A tryptophan, with phenylalanines for company, sits among the loops of our target, a PAAR domain-containing protein from Yersiniaceae. Facing it is a minibinder of 77 residues. Every structure and every verdict on binding here comes from computation, and none from experiment.

The target: MAMGYFLRVGDKTTCGGEILSGDPTFTWNGVPTARDGDAVSCGKHSGRYQICGGIQDIWDEGKMLAGTLDSISSCPCRATFINSIFDSSGKIKRCIRLESSGNQ

The starting binder: MSKLEELVKKAKKFIIEFAEIDEDEISDEDIEKAAKEVLEKNPDLSPRSLIVRTMGKVLDELGGSYNIPPYAALYKQ

Backbone model:
């Protein structure tokens, strides 16, 4: 089932590259969101490439936000992206007190 | 309902339902503050863009890591 997730600086490509730039004023957990046209590296080819394509009708400063279902890298691999926003490593700090949610 | 009130309502629903944040963790004031700032800086953004940017602002101000809803949820109206 394809759910589509937002992408951030540092998110990997399927070819071993990663997103290099984003909007520092629009962050997810303190990490800049990535958009159509932002820079990306390739895991198999040298150089800097671009995120191509974005999420319909979700804009940031004239650029669509990048998304796992709607973006590819311009690198020769035509790689897709691997999001980290829902990653289990990001399960850390829900500010929920156990005593308020305990045996109640 | 005003444009601000509608944005606040939709952003709150999206955050609670899809980011799995307890209603106790977010006040209506926090969401309204974020929504006002987003609308003032971005009066011409689409409704979905406004919701997403408002959510990002609210979650960052909570100061922790939270599950970010999949963007497909924005099209479940």
């Amino acid at each position: 089932m394809a759910m589509g997730y937002f992408l951030r600086v540092g998110d990997k490509t399927t070819c071993g590259g990663e997103i290099l730039s984003g909007d520092p004023t629009f962050t997810w957990n303190g990490v800049p969101t990535a958009r159509d046209g932002d820079a990306v590296s390739c895991g198999k080819h040298s150089g800097r490439y671009q995120i191509c394509g974005g999420i319909q009708d979700i804009w940031d400063e004239g650029k669509m936000l990048a998304g796992t279902l709607d973006s590819i890298s311009s690198c020769p691999c035509r790689a897709t992206f691997i999001n980290s926003i829902f990653d289990s490593s990001g399960k850390i700090k829900r500010c929920i007190r156990l005593e308020s949610s305990g045996n109640q | 309902m005003s444009k601000l009130e509608e944005l606040v309502k939709k952003a709150k629903k999206f955050i609670i339902e899809f980011a799995e944040i307890d209603e106790d963790e977010i006040s209506d004031e926090d969401i309204e503050k974020a929504a006002k700032e987003v609308l003032e800086k971005n009066p011409d953004l689409s409704p979905r863009s406004l919701i997403v940017r408002t959510m990002g602002k609210v979650l960052d101000e909570l100061g922790g890591s939270y599950n970010i809803p999949p963007y497909a949820a924005l099209y479940k109206q």

That tryptophan is the target's W28, and the binder's V52, M55 and I68 gather around it. The binder's S46, R48 and S49 make polar contacts with target D57, while its Y71 lies against target G4, Y5 and F6 and reaches D70. This design is our first running best.

What happens if we change E to G at position 20 and S to N at position 65 of the binder? The mutant ranks about the same. E20's backbone hydrogen bond to target R94 disappears, and position 65 stays at the fringe. Elsewhere, the binder's Y66 gains a backbone hydrogen bond to target N29, and its A72 meets target M3, so losses and gains may cancel. Neither edit is kept.

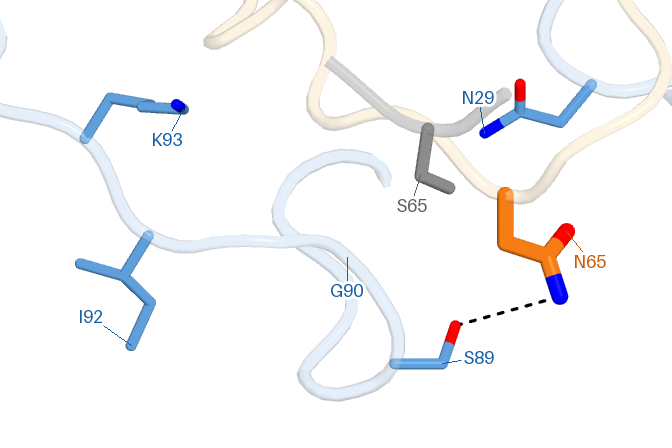
S to N at position 65, with the old side chain gray, the new one orange, and target residues including N29, S89 and G90 blue. Throughout, dashed lines are the polar contacts of just the one model drawn; the text goes by what most predictions agree on, which may be fewer bonds.

How about Y to D at position 75? The rank hardly moves, and Y75 stays. The tyrosine, in helix 4, hydrogen-bonds to the backbone of target Q56, whereas aspartate finds no lasting partner. The binder's R48 leaves its salt bridge and takes over that backbone contact, which may compensate.

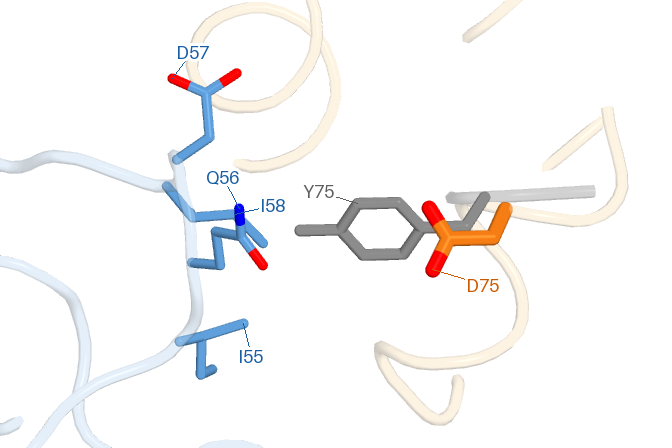
Y to D at position 75, beside target I55, Q56, D57 and I58.

What does R to L at position 48 do? It ranks about level with the running best and is set aside. Arginine in helix 3 forms a salt bridge with target D57, while leucine only grazes D57 and I58. In this version of the binder, the charge pair appears dispensable.

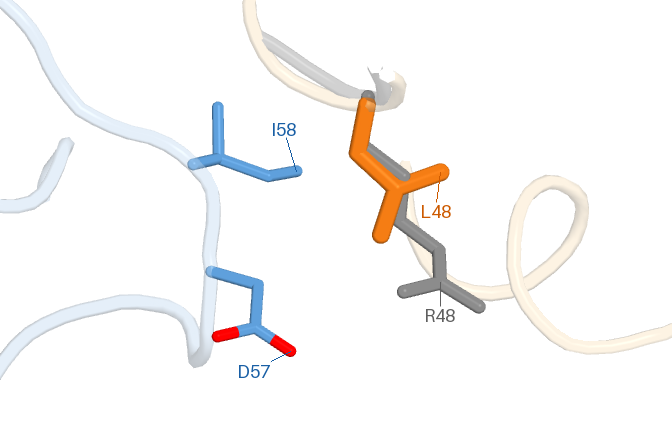
R to L at position 48, with target D57 and I58.

Where do we land with E to L at position 20 and M to V at position 55? At much the same rank, so neither is retained. L20 rests against target K93, replacing the backbone bond to R94. In helix 3, the shorter valine gives up methionine's contact with target W28. Either both changes matter little or they offset each other.

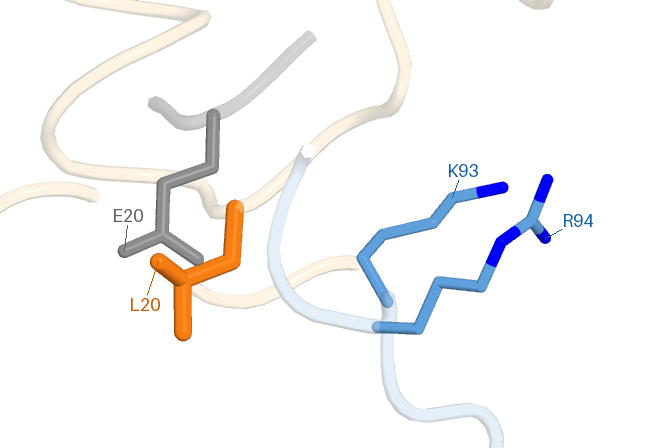
E to L at position 20, near target K93 and R94.

And S to N at position 65 on its own? The ranking is essentially unchanged, and we keep serine. This loop residue only skims the target, and asparagine holds no consistent contact, so there seems to be little at stake.

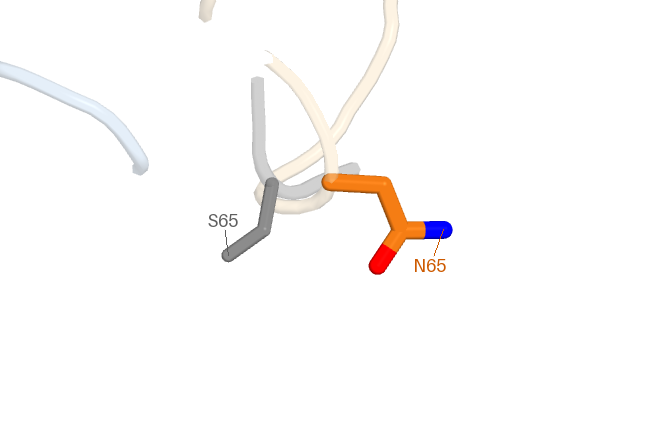
S to N at position 65, with the old binder overlaid on the new pose and no target residue near enough to draw.

What follows from L to K at position 74? The mutant roughly ties with the running best and is not adopted. Leucine lightly touches target F6 and I58. With lysine the binder shifts, and position 74 pairs its backbone with that of target A2. New contacts form with target M1, W28 and K93, perhaps balancing the loss of the D57 salt bridge and the Q56 hydrogen bond.

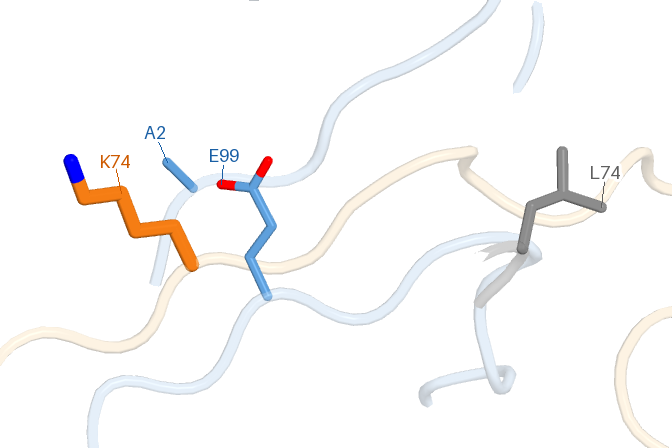
L to K at position 74, with target A2 and E99 and the old binder overlaid on the new pose.

How does L to D at position 45 fare? It ranks neither clearly higher nor lower, so leucine remains. This loop leucine lies against target W59, which aspartate scarcely reaches. We can infer that this hydrophobic contact contributes little here.

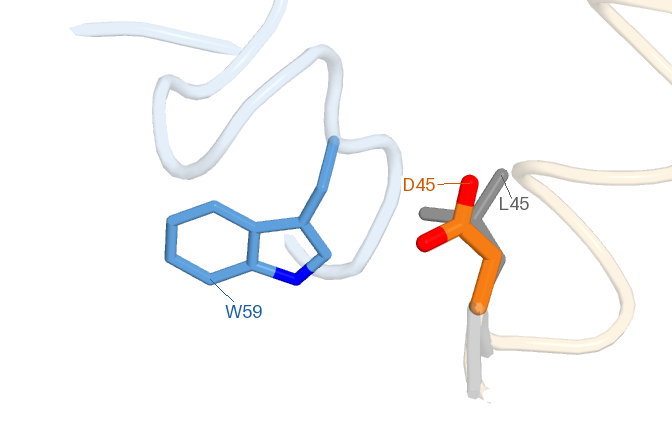
L to D at position 45, next to target W59.

What if we combine V to A at position 52 with I to P at position 68? This mutant ranks higher and becomes the running best. Alanine in helix 3 largely withdraws from target F6, F26, W28 and I58, where valine was nestled. Proline preserves isoleucine's contacts with target F6, W28 and I85, and its loop neighbours Y66 and N67 gain hydrogen bonds to target N29. Because proline restricts the backbone, it may hold the loop in a useful shape, but we cannot divide the credit between the edits.

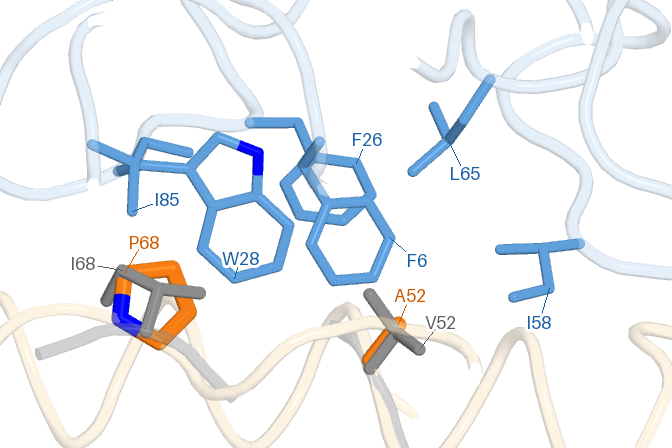
V to A at position 52 and I to P at position 68, among target F6, F26, W28, I58, L65 and I85.

What comes of S to Y at position 46 together with Y to K at position 75? The pair ranks far lower and is discarded. The small loop serine hydrogen-bonds to both the backbone and the side chain of target D57, while tyrosine merely leans on D57 and W59. K75 still touches target I55 but lacks the bond to Q56. The binder also moves, and its S49 lets go of the D57 backbone. Disruption around D57 is a plausible cause, though neither edit is isolated.

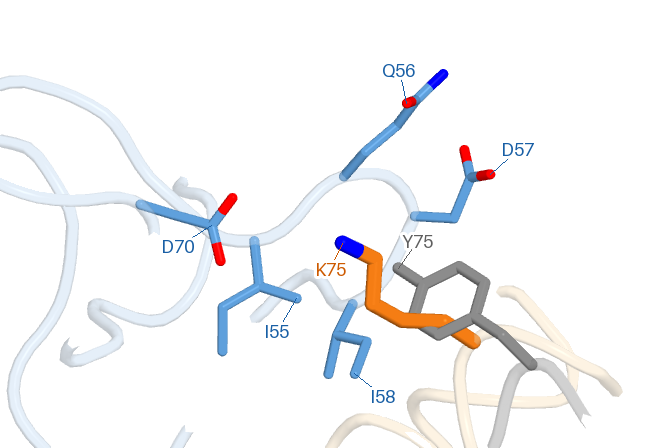
Y to K at position 75, with target residues including I55, Q56 and D70.

What about R to K at position 53? Lysine ranks higher, and we carry it forward. Like arginine, it extends from helix 3 to lie against target F26 and form a salt bridge with target D60. A hydrogen bond to target T25 goes, while the binder's L74 settles against target I58. The slimmer side chain may let the binder seat better, although the local contacts alone do not explain the gain.

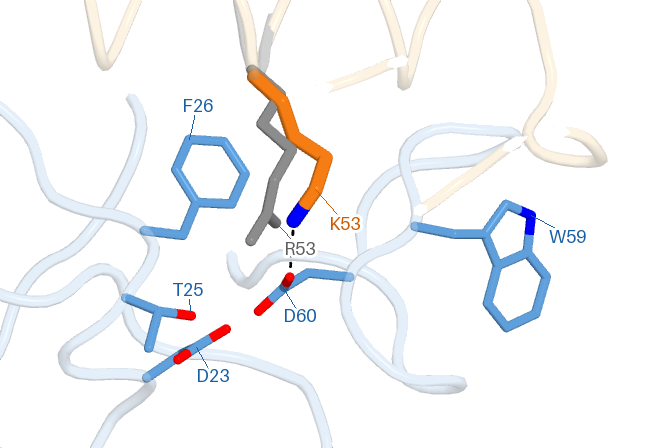
R to K at position 53, with target residues including T25, F26 and D60.

On this running best, what does R to L at position 48 give? A mutant that ranks far lower, so arginine stays. Leucine touches target D57 but cannot pair with its charge, and the binder's S46 loses its bond to that same side chain. The edit was neutral in the starting design, which shows how much a substitution's effect can depend on the rest of the binder.

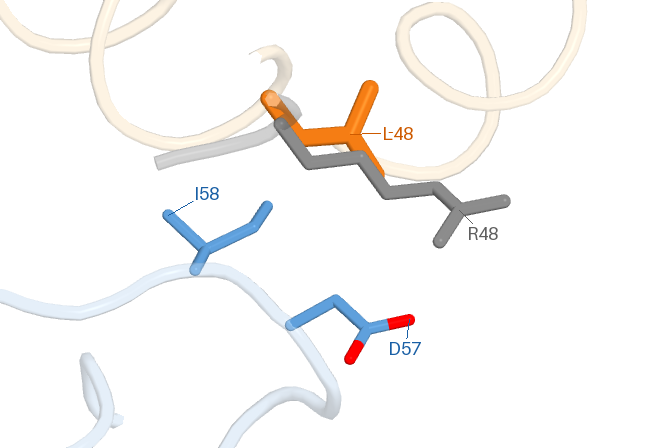
R to L at position 48, alongside target D57 and I58.

How does the design respond to A to S at position 72? It ranks far lower, and the edit is dropped. Alanine in helix 4 has no stable target contact, whereas serine meets target M3 and hydrogen-bonds to the G4 backbone. Yet the binder's N67 loses its bond to target N29, its P68 leaves target F6, and its L74 leaves target I58. The new hydrogen bond may come at the expense of the surrounding fit.

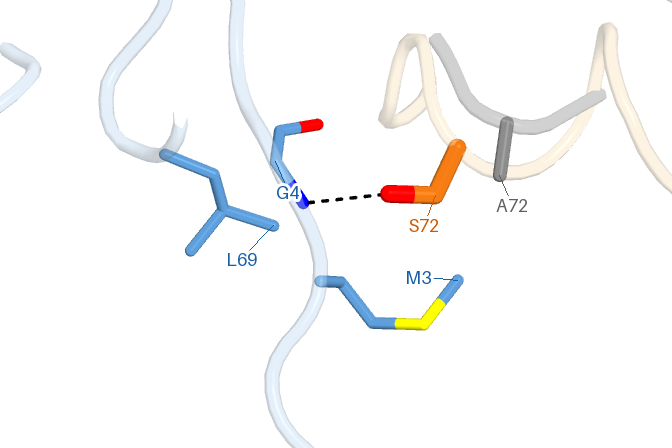
A to S at position 72, near target M3, G4 and L69.

What if S to N at position 46 accompanies A to S at position 72? The combination ranks lower than the running best, so we take neither. Asparagine reproduces serine's hydrogen bonds to target D57. S72 again engages target M3 and G4, and the binder's L74 again parts from target I58. Given its result alone, S72 is the likelier source of the drop.

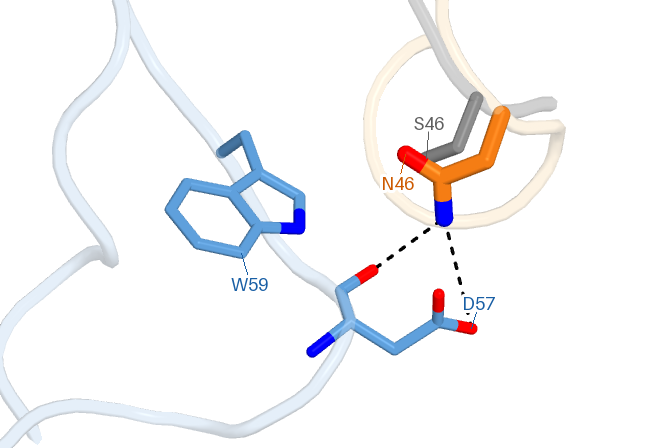
S to N at position 46, beside target D57 and W59.

Where does N to Q at position 67 rank? Lower, and asparagine is retained. From its loop, N67 hydrogen-bonds to target N29 and the F86 backbone while resting on I85. Glutamine offers the same amide one carbon farther out and only brushes these residues, suggesting that reach matters as well as chemistry.

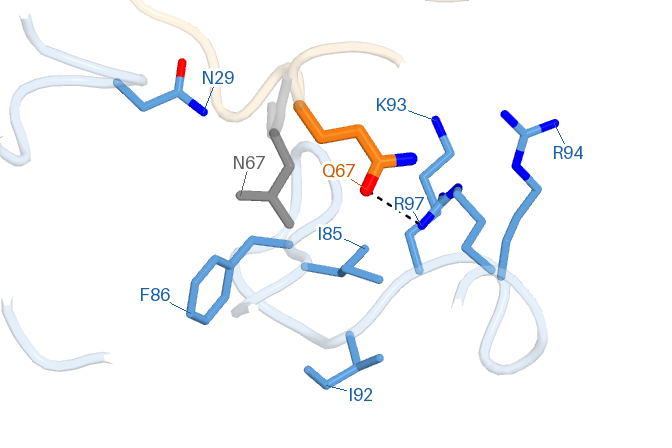
N to Q at position 67, with target residues including N29, I85 and F86.

And N to H at position 67? Histidine also ranks lower and is left behind. It keeps a bond to target N29 and lies against I85 and F86, but misses the F86 backbone. Both replacements lose that hydrogen bond, so asparagine's geometry seems to suit this spot in the running best.

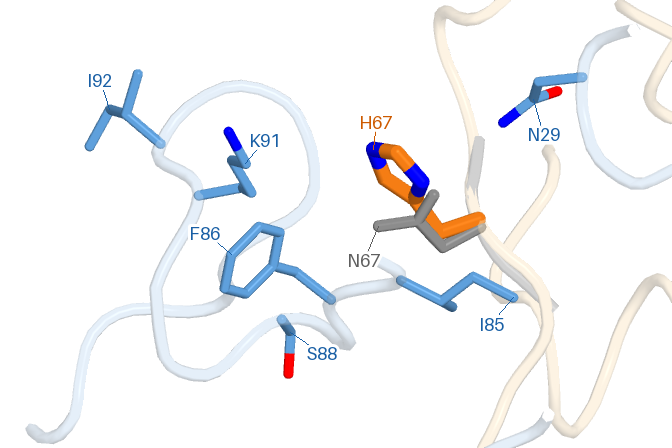
N to H at position 67, near target N29, I85, F86 and S88.

What is the effect of Y to F at position 71? The mutant ranks far lower, and we hold on to tyrosine. Y71, in helix 4, pairs its backbone with target G4, fits among Y5, F6, I55 and G67, and hydrogen-bonds to D70 and the L69 backbone. Phenylalanine lacks only the hydroxyl, yet the binder repositions and the ring retains just target F6. That hydroxyl probably fixes the ring in place by satisfying the polar groups at its tip.

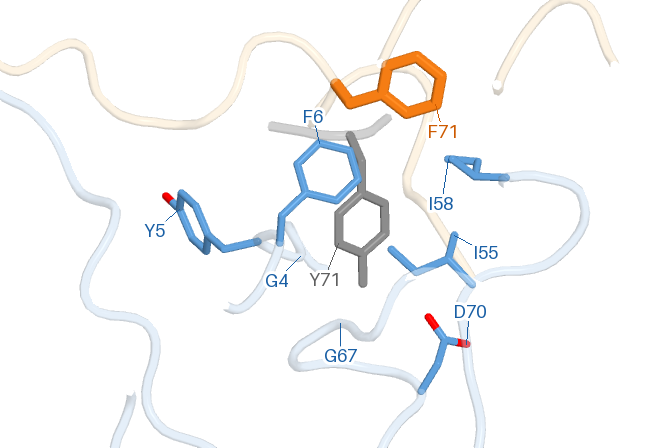
Y to F at position 71, among target residues including G4, Y5, F6, I55 and D70.

What do we get from A to M at position 52? The rank is higher, and this mutant is the new running best. Where alanine hardly reaches the target, methionine contacts F6, F26, W28, I58 and L65. Its long, flexible, nonpolar side chain likely fills the space between them. Over in helix 2, the binder's K41 also gains a hydrogen bond to target T25 and a salt bridge with E61.

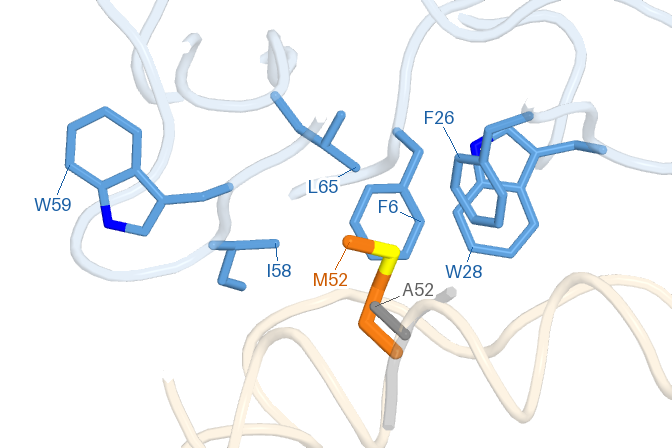
A to M at position 52, with target F6, F26, W28, I58, W59 and L65.

With methionine in place, how do S to N at position 46 and A to S at position 72 perform? They rank far lower, leaving the running best as it is. N46 now bonds to the backbone of target D57 but misses its side chain, while S72 again meets target M3 and G4. The binder's K41 loses its new partners and its M52 slips off target F26, so the disturbance appears to spread across the interface.

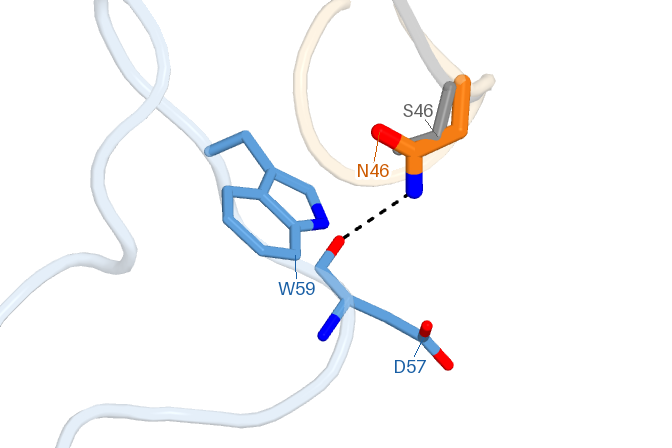
S to N at position 46, shown with target D57 and W59.

The best design overall therefore carries V to M at position 52, reached by way of alanine, R to K at position 53 and I to P at position 68. It ranks far higher than the start, and its interface is predicted with confidence.

Its sequence: MSKLEELVKKAKKFIIEFAEIDEDEISDEDIEKAAKEVLEKNPDLSPRSLIMKTMGKVLDELGGSYNPPPYAALYKQ

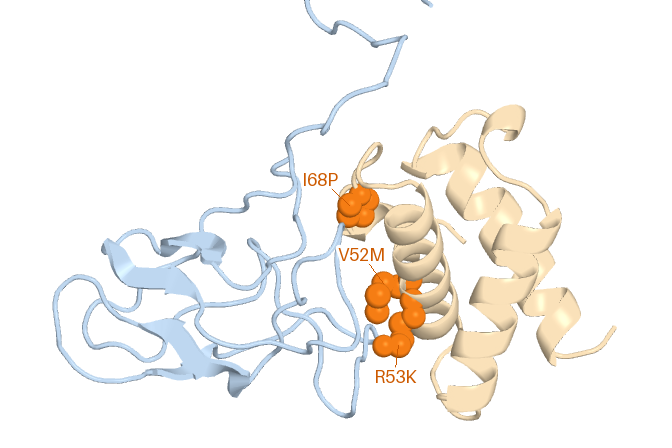
The whole final complex, with the target pale blue, the binder pale orange and side chains that differ from the start as orange spheres.

So what does this target want from a binder? The predictions favor nonpolar cover for its F6, F26, W28 and I58, bordered by well-placed polar groups. On the binder, that means a long, flexible hydrophobic residue at position 52, where methionine outranks alanine. Proline at 68 fits alongside, although its contribution is never separated out. Position 71 calls for tyrosine, with its hydroxyl available to target L69 and D70.

Around that centre, the predictions favor lysine at binder position 53 for target F26 and D60, and asparagine at 67 for target N29 and I85. Target D57 is best served by a small hydrogen-bond donor at binder position 46 and, in the improved binder, arginine at 48. Binder positions 20, 45, 55, 65, 74 and 75 tolerate the edits made to the starting design, though that tolerance may not carry over.

The changes to avoid, by these predictions, are removing the hydroxyl at 71, putting glutamine or histidine at 67, weakening the polar contacts to target D57, and replacing alanine at 72 with serine, whose extra hydrogen bond comes with lost contacts elsewhere.